# Substitutions in an antibody Fv directed at a Lacal_2735 family protein

The target is a Lacal_2735 family protein, or possibly one domain of it. The modelled binding site covers two helical segments and the short loop between them.

Target sequence: MTNRQFFDRVVQLRRFQKEYFATRSRESLQQAKALEKEIDDEIARVQKILASREQQQPPNLFNQ

Starting antibody Fv: VH: EVQLVQSGAEVKKPGSSVKVSCKASGGSLRNYTYSWVRQAPGQGLEWMGVIVLKFGILNYAQKFQGRVTITADESTSTAYMELSSLRSEDTAVYYCARRNLNLNAPDNIAYWGQGTLVTVSS VL: NFMLTQPHSVSESPGKTVTISCTRSSGSIGLQVVQWYQQRPGSAPTTVIYDDDERPSGVPDRFSGSIDSSSNSASLTISGLKTEDEADYYCQSADYDLETGVFGGGTKLTVL

Structure prediction before any mutation:
Amino acid sequence: MTNRQFFDRVVQLRRFQKEYFATRSRESLQQAKALEKEIDDEIARVQKILASREQQQPPNLFNQ
Amino acid sequence: EVQLVQSGAEVKKPGSSVKVSCKASGGSLRNYTYSWVRQAPGQGLEWMGVIVLKFGILNYAQKFQGRVTITADESTSTAYMELSSLRSEDTAVYYCARRNLNLNAPDNIAYWGQGTLVTVSS
Amino acid sequence: NFMLTQPHSVSESPGKTVTISCTRSSGSIGLQVVQWYQQRPGSAPTTVIYDDDERPSGVPDRFSGSIDSSSNSASLTISGLKTEDEADYYCQSADYDLETGVFGGGTKLTVL
């Protein structure tokens, strides 16, 4: 997802988390859990990309 | 494994106050809800209130409104419950319980402290 | 404000099934999640069902939760009863108007 899309998801997650803990509604629980999963999946995807780039980076003659 | 450790048993006189502490062995207070529940001898569980620091939520049961104060100290990872104007019917075991704000965390349930016996007698 | 009403006690033989009801006095049981707790003598409560029907790790699958909107109630069902299931059981729900931890009166389960 784009950086703007990720930010928007985090904003909505915080909104629905707050609503759930204020009201304990099933609907807000379902929406908060879905957003948590979406955000966690994106974090894991980005972390795998970053780990792959670090493992595949050849030695740099300028970083000796 | 997380442990919630509560302060020791107390004996109080009618009209006084008690402040029970609840310290977590790990995790920031901002990652959890903290609820207070009491149980009089031979009686059921009675909800007193909840604090959720991250969202600025502080709710008390109507029965205790005006007598209960729930606070938290982030620097010591400790939640507190203070009950004032104590009466003999306030004799109970007082529990803290916490739940992770991450709603998809494995086993996202309330985890309870060991309880604190408060005895109110003349 | 609302109340959650449970039977004071239930009993059944080992190997049998019991259902413990939790009836909500006002507002819909279907709008707020229900938790179920087990409490053995001298111990703090532990969760046996959360978010209506979910089981924590280590809770046997013979424990189940359900919601019945027509009777405005939640139920805890324990099949294949064992003597170790003898305990007090509490339901918990919330009020939209901010009492987010209301407990039922509790049910003493005896396994005869």

The site extends from target R14 to D40, with R24 and S25 in the loop. Binder residues are prefixed HC (heavy chain) or LC (light chain), and unprefixed residues belong to the target. Numbering is sequential along each chain and follows no antibody scheme. All structures and binding outcomes here are computed, not measured. Each design is built on, and compared with, the best one so far, called the template.

## HC F55Q with LC V33Y

HC F55, in CDR-H2, lies against target R14, Q17, K18 and F21. LC V33, in CDR-L1, contacts Y20 and R26 and shares a backbone hydrogen bond with R24. Computationally, the design carrying both substitutions binds less favorably than the template and is set aside. Neither new side chain can be placed reliably, and this pair alone cannot show which is responsible.

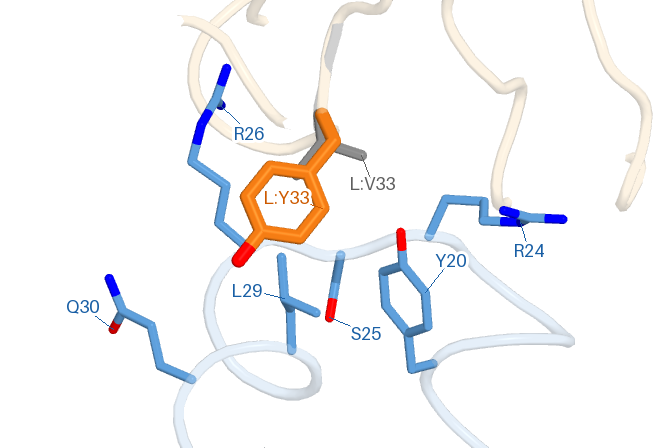
LC V33Y overlaid on the template's pose, with the old side chain gray, the new one orange and target residues, including Y20, R24 and R26, blue. In every panel, a dashed line is a polar contact in that particular model; some don't hold up in repeat predictions, and the text doesn't count them.

## HC L101Y

HC L101, in CDR-H3, rests against target F21. With tyrosine here, predicted affinity goes down, so leucine stays. The new contacts are uncertain, but a larger ring with a polar hydroxyl may fit less well beside F21.

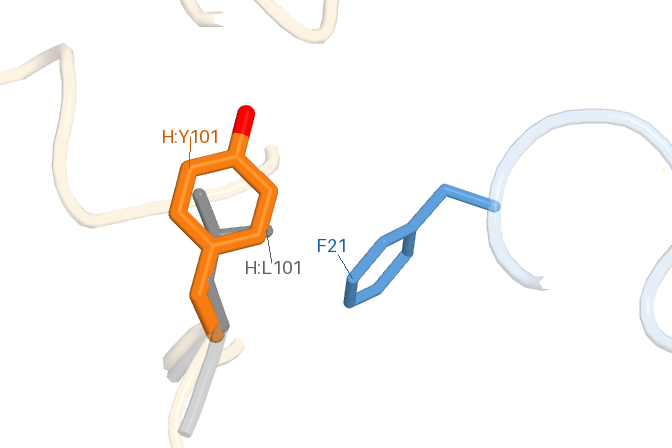
HC L101Y beside target F21.

## LC D51N

LC D51, in CDR-L2, contacts target L29. Under LC D51N, interaction with the target is expected to be disfavored, and the substitution is dropped. No dependable geometry emerges. Asparagine is about the size of aspartate but neutral, which suggests that charge or hydrogen-bond acceptance matters here; the L29 contact alone does not explain the loss.

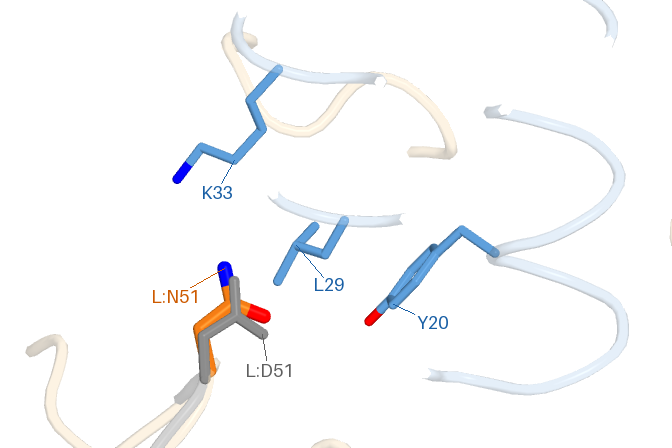
LC D51N overlaid on the template's pose, with target Y20, L29 and K33.

## LC V33Y

This design changes only LC V33, which sits against target Y20 and R26 and bonds to the R24 backbone. Were the binder to take on tyrosine, the predicted result would be a loss of binding, so this substitution is unfavorable even without HC F55Q. Its placement is unresolved, but the ring may be too bulky where the two backbones meet. Valine is retained.

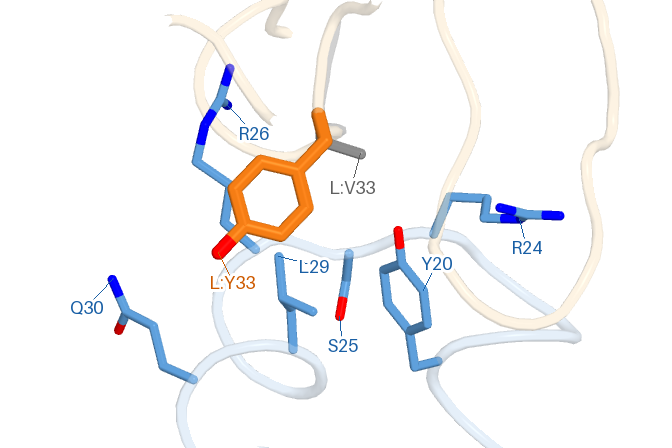
LC V33Y superimposed on the template's pose, near target Y20, R24, R26 and L29.

## HC N104E

HC N104, in CDR-H3, touches target K33 and hydrogen-bonds to its backbone, and also bonds to E36 through both side chain and backbone. In the computation, HC N104E binds comparably to the template and is not adopted. The glutamate's position is uncertain. Attraction to K33 or K37 might offset repulsion from E36, but no modelled contact establishes this.

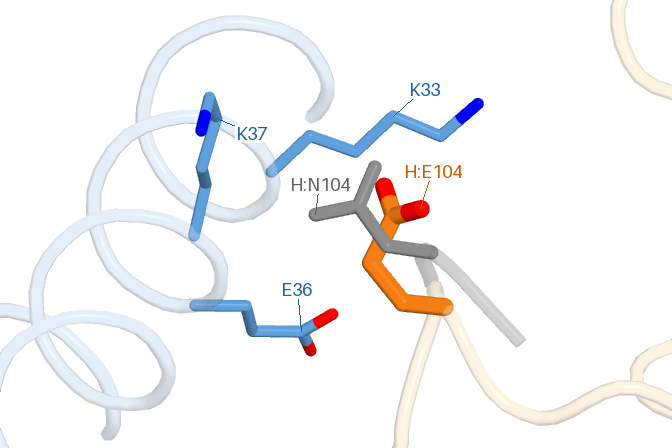
HC N104E with target K33, E36 and K37.

## HC L103K

HC L103, in CDR-H3, nestles among target Y20, F21, L29, K33 and E36, and its backbone hydrogen-bonds to E36. Predicted affinity falls with lysine, and the template stands. Although the new arrangement is unclear, a likely cost is putting a positive charge into a largely hydrophobic patch next to K33.

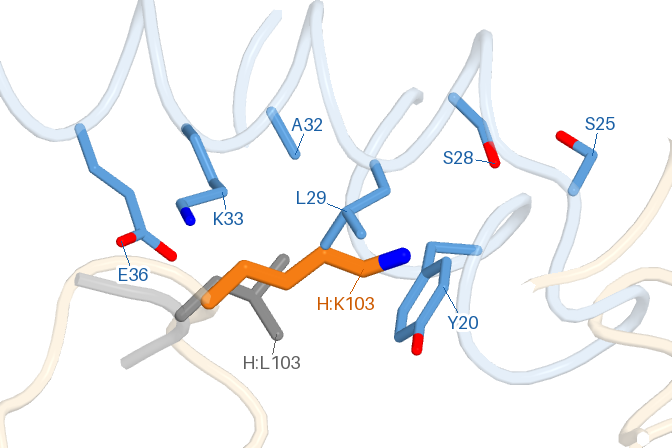
HC L103K overlaid on the template's pose, among target Y20, L29, K33 and E36.

## LC D51Y

LC D51, the neighbor of target L29, now becomes tyrosine. The interaction is predicted to be disfavored, and aspartate remains. The ring has no reliable placement. Since both asparagine and tyrosine fare worse, loss of the carboxylate is a simpler explanation than bulk alone.

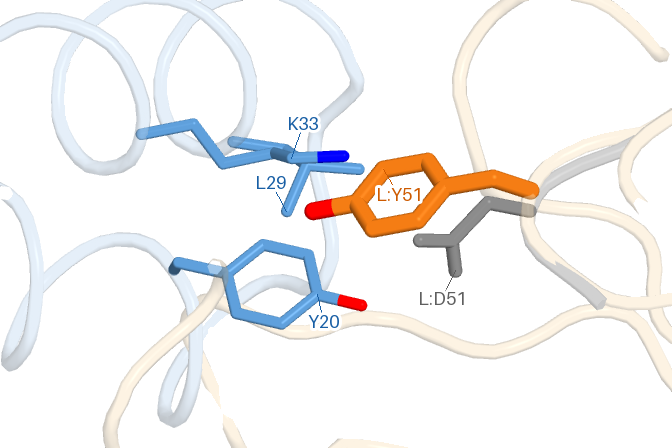
LC D51Y superimposed on the template's pose, with target Y20, L29 and K33.

## HC F55Q

HC F55, which spans target R14, Q17, K18 and F21, is here replaced on its own. Taking on glutamine would bring a predicted loss of binding, so phenylalanine is kept. The model leaves the new contacts open, but a flexible polar side chain probably covers this helix face less well than a flat ring. Each half of the first design is thus unfavorable separately.

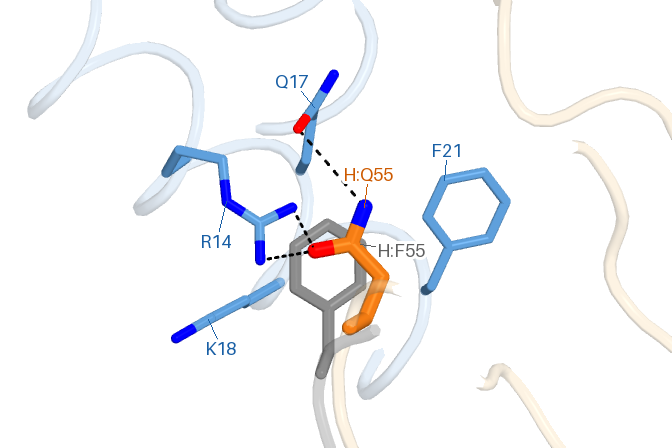
HC F55Q with target R14, Q17, K18 and F21.

## LC L31F

LC L31, in CDR-L1, meets target R26 through a hydrogen bond between their backbones. Computationally, the design carrying LC L31F binds about as well as the template, which is unchanged. Phenylalanine keeps the same bond and adds no contact, probably explaining why the side chain makes little difference.

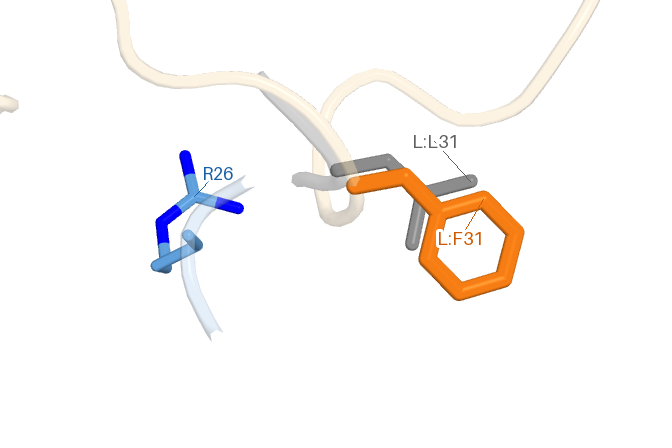
LC L31F beside target R26.

## HC T33E

HC T33, in CDR-H1, contacts target F21. With glutamate, predicted affinity rises sharply, and this design becomes the template. HC E33 keeps the F21 contact and adds a salt bridge to R24, while a close approach between the positive charges of HC R99 and target R24 disappears. The gain likely comes from giving R24 an acidic partner in otherwise positive surroundings.

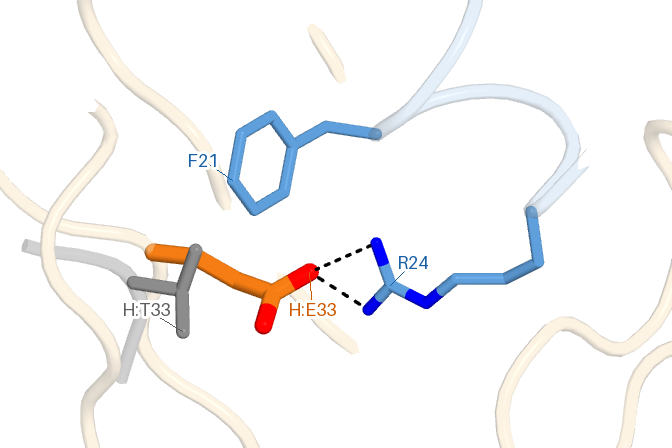
HC T33E with target F21 and R24.

## HC F55K with LC T100D

In the current template, HC F55 lies against target Q17 and K18, and LC T100, in CDR-L3, touches R24. Under these two substitutions, interaction is expected to be strongly disfavored, and neither is kept. Their contacts cannot be assigned with confidence. Lysine removes the ring and may repel R14 and K18, but the share due to LC T100D is unknown.

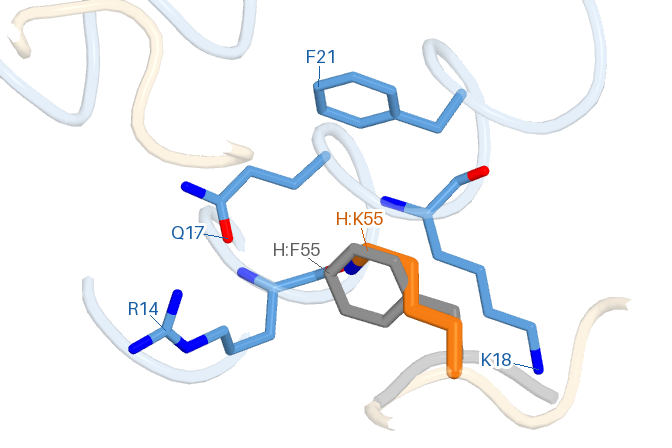
HC F55K overlaid on the template's pose, with target R14, Q17, K18 and F21.

## HC E33A with HC F55D

HC E33 touches target F21 and pairs with R24, while HC F55 covers Q17 and K18. Were the binder to take on both substitutions, the result would be a large predicted loss of binding, so the template holds. No trustworthy pose results. Alanine cannot form the salt bridge and aspartate lacks the aromatic surface, so either or both may contribute.

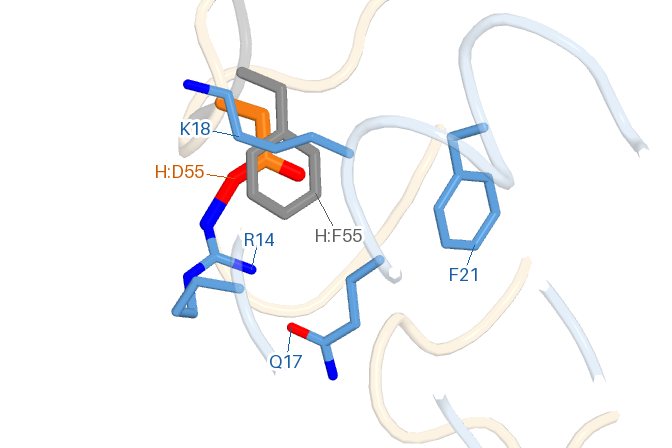
HC F55D with target R14, Q17, K18 and F21.

## HC E33P with LC G30Y

This design replaces HC E33, the partner of target F21 and R24, and LC G30 in CDR-L1, whose backbone hydrogen-bonds to R26. It is computed to bind far less favorably than the template and is discarded. The bound geometry is uncertain. Proline removes the charge that pairs with R24, and either adding proline or removing glycine could distort a loop; these effects cannot be separated.

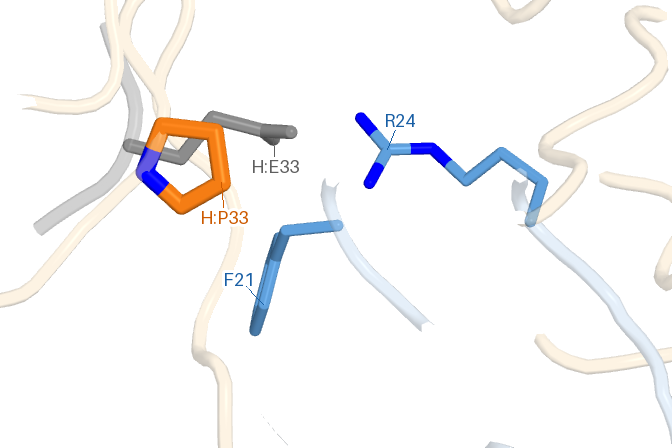
HC E33P superimposed on the template's pose, with target F21 and R24.

## HC N100S

HC N100, in CDR-H3, only grazes target F21. Predicted affinity is flat with serine, and asparagine stays. Serine makes similarly marginal contact, consistent with a minor role at the interface. HC R99 again comes close to target R24 without evident cost, suggesting that HC T33E helps more through its salt bridge than by separating the arginines.

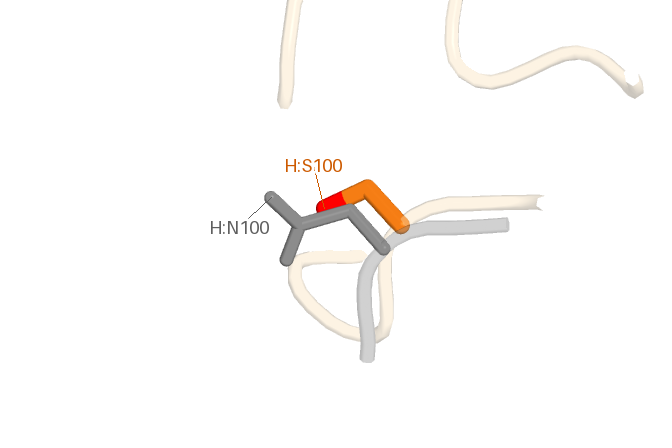
HC N100S, with no target residue near enough to be drawn.

## LC L31I

LC L31, bonded backbone to backbone with target R26, now becomes isoleucine. The interaction is expected to be essentially unaffected, and the template keeps leucine. The bond persists, as it does with phenylalanine, so this position appears to work through its main chain.

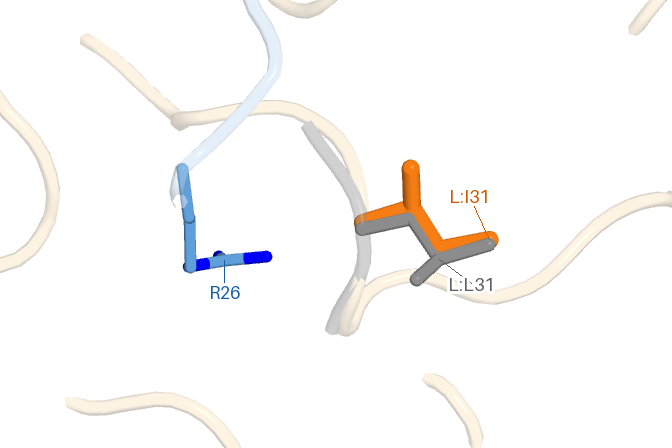
LC L31I beside target R26.

## HC K54F with LC E99R

HC K54, in CDR-H2, holds its positive charge near target R14, while LC E99, in CDR-L3, has no steady target contact. Taking on both substitutions gives a predicted improvement in binding, and this design becomes the template.

HC F54 now lies against R14, and LC R99 reaches A22. Elsewhere, the backbone hydrogen bond from LC I29 to R26 is lost, and HC R99 moves close to R24. Exchanging charge repulsion for an aromatic contact with arginine is a plausible benefit, as is the added light-chain contact, but neither substitution is tested alone.

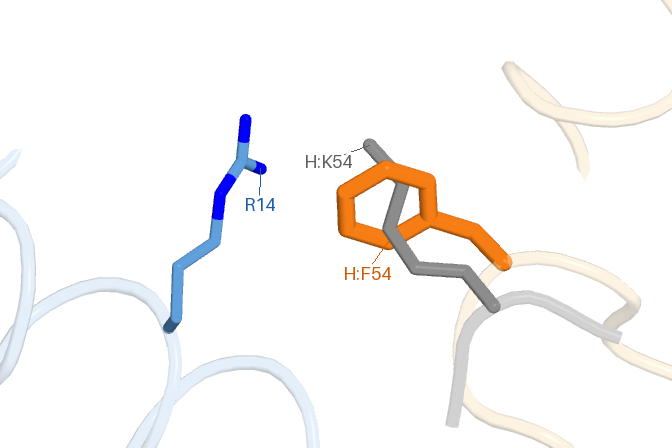
HC K54F beside target R14.

## HC N102R

HC N102, in CDR-H3, makes only glancing contact with target E36. Computationally, the design carrying HC N102R binds more favorably than the template and replaces it. The arginine forms a salt bridge with D40, and LC D51 gains a hydrogen bond to Y20. The long, positive side chain probably helps by reaching an acidic edge of the site that asparagine leaves unused.

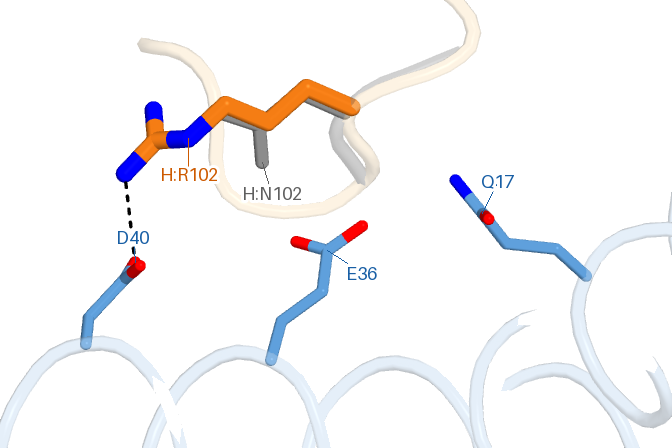
HC N102R with target Q17, E36 and D40.

## HC T33E, HC K54F, HC N102R and LC E99R combined

The best design overall carries these four substitutions and is predicted to bind far better than the starting Fv. Its interface is modelled with moderate confidence.

Final sequence: VH: EVQLVQSGAEVKKPGSSVKVSCKASGGSLRNYEYSWVRQAPGQGLEWMGVIVLFFGILNYAQKFQGRVTITADESTSTAYMELSSLRSEDTAVYYCARRNLRLNAPDNIAYWGQGTLVTVSS VL: NFMLTQPHSVSESPGKTVTISCTRSSGSIGLQVVQWYQQRPGSAPTTVIYDDDERPSGVPDRFSGSIDSSSNSASLTISGLKTEDEADYYCQSADYDLRTGVFGGGTKLTVL

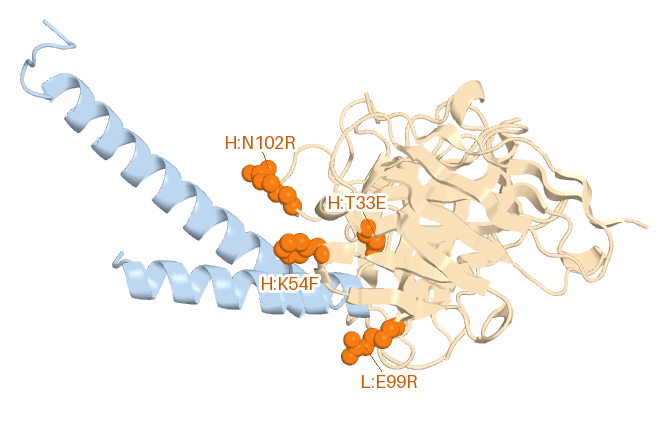
The whole complex, with the target pale blue, the binder pale orange and the side chains that differ from the start as orange spheres.

The predictions favor a binder that covers the target's nonpolar surface with nonpolar side chains. Leucine suits HC 103, against Y20, F21 and L29, and HC 101, against F21. Phenylalanine suits HC 55, along R14, Q17 and K18, and a compact valine suits LC 33 beside the target loop.

Around this center, they favor complementary charges. Glutamate at HC 33, paired with R24, gives the largest predicted gain, and arginine at HC 102, paired with D40, adds to it. Aspartate is preferred at LC 51, near Y20 and L29. LC D52 also pairs with R26, although it is never varied. Phenylalanine at HC 54 and arginine at LC 99 are supported only as a pair. LC 31, HC 100 and HC 104 tolerate the replacements tried without benefiting from them.

The predictions argue against polar or charged replacements for HC F55, lysine at HC 103, tyrosine at HC 101 or LC 33, and removal of the carboxylate at HC 33 or LC 51.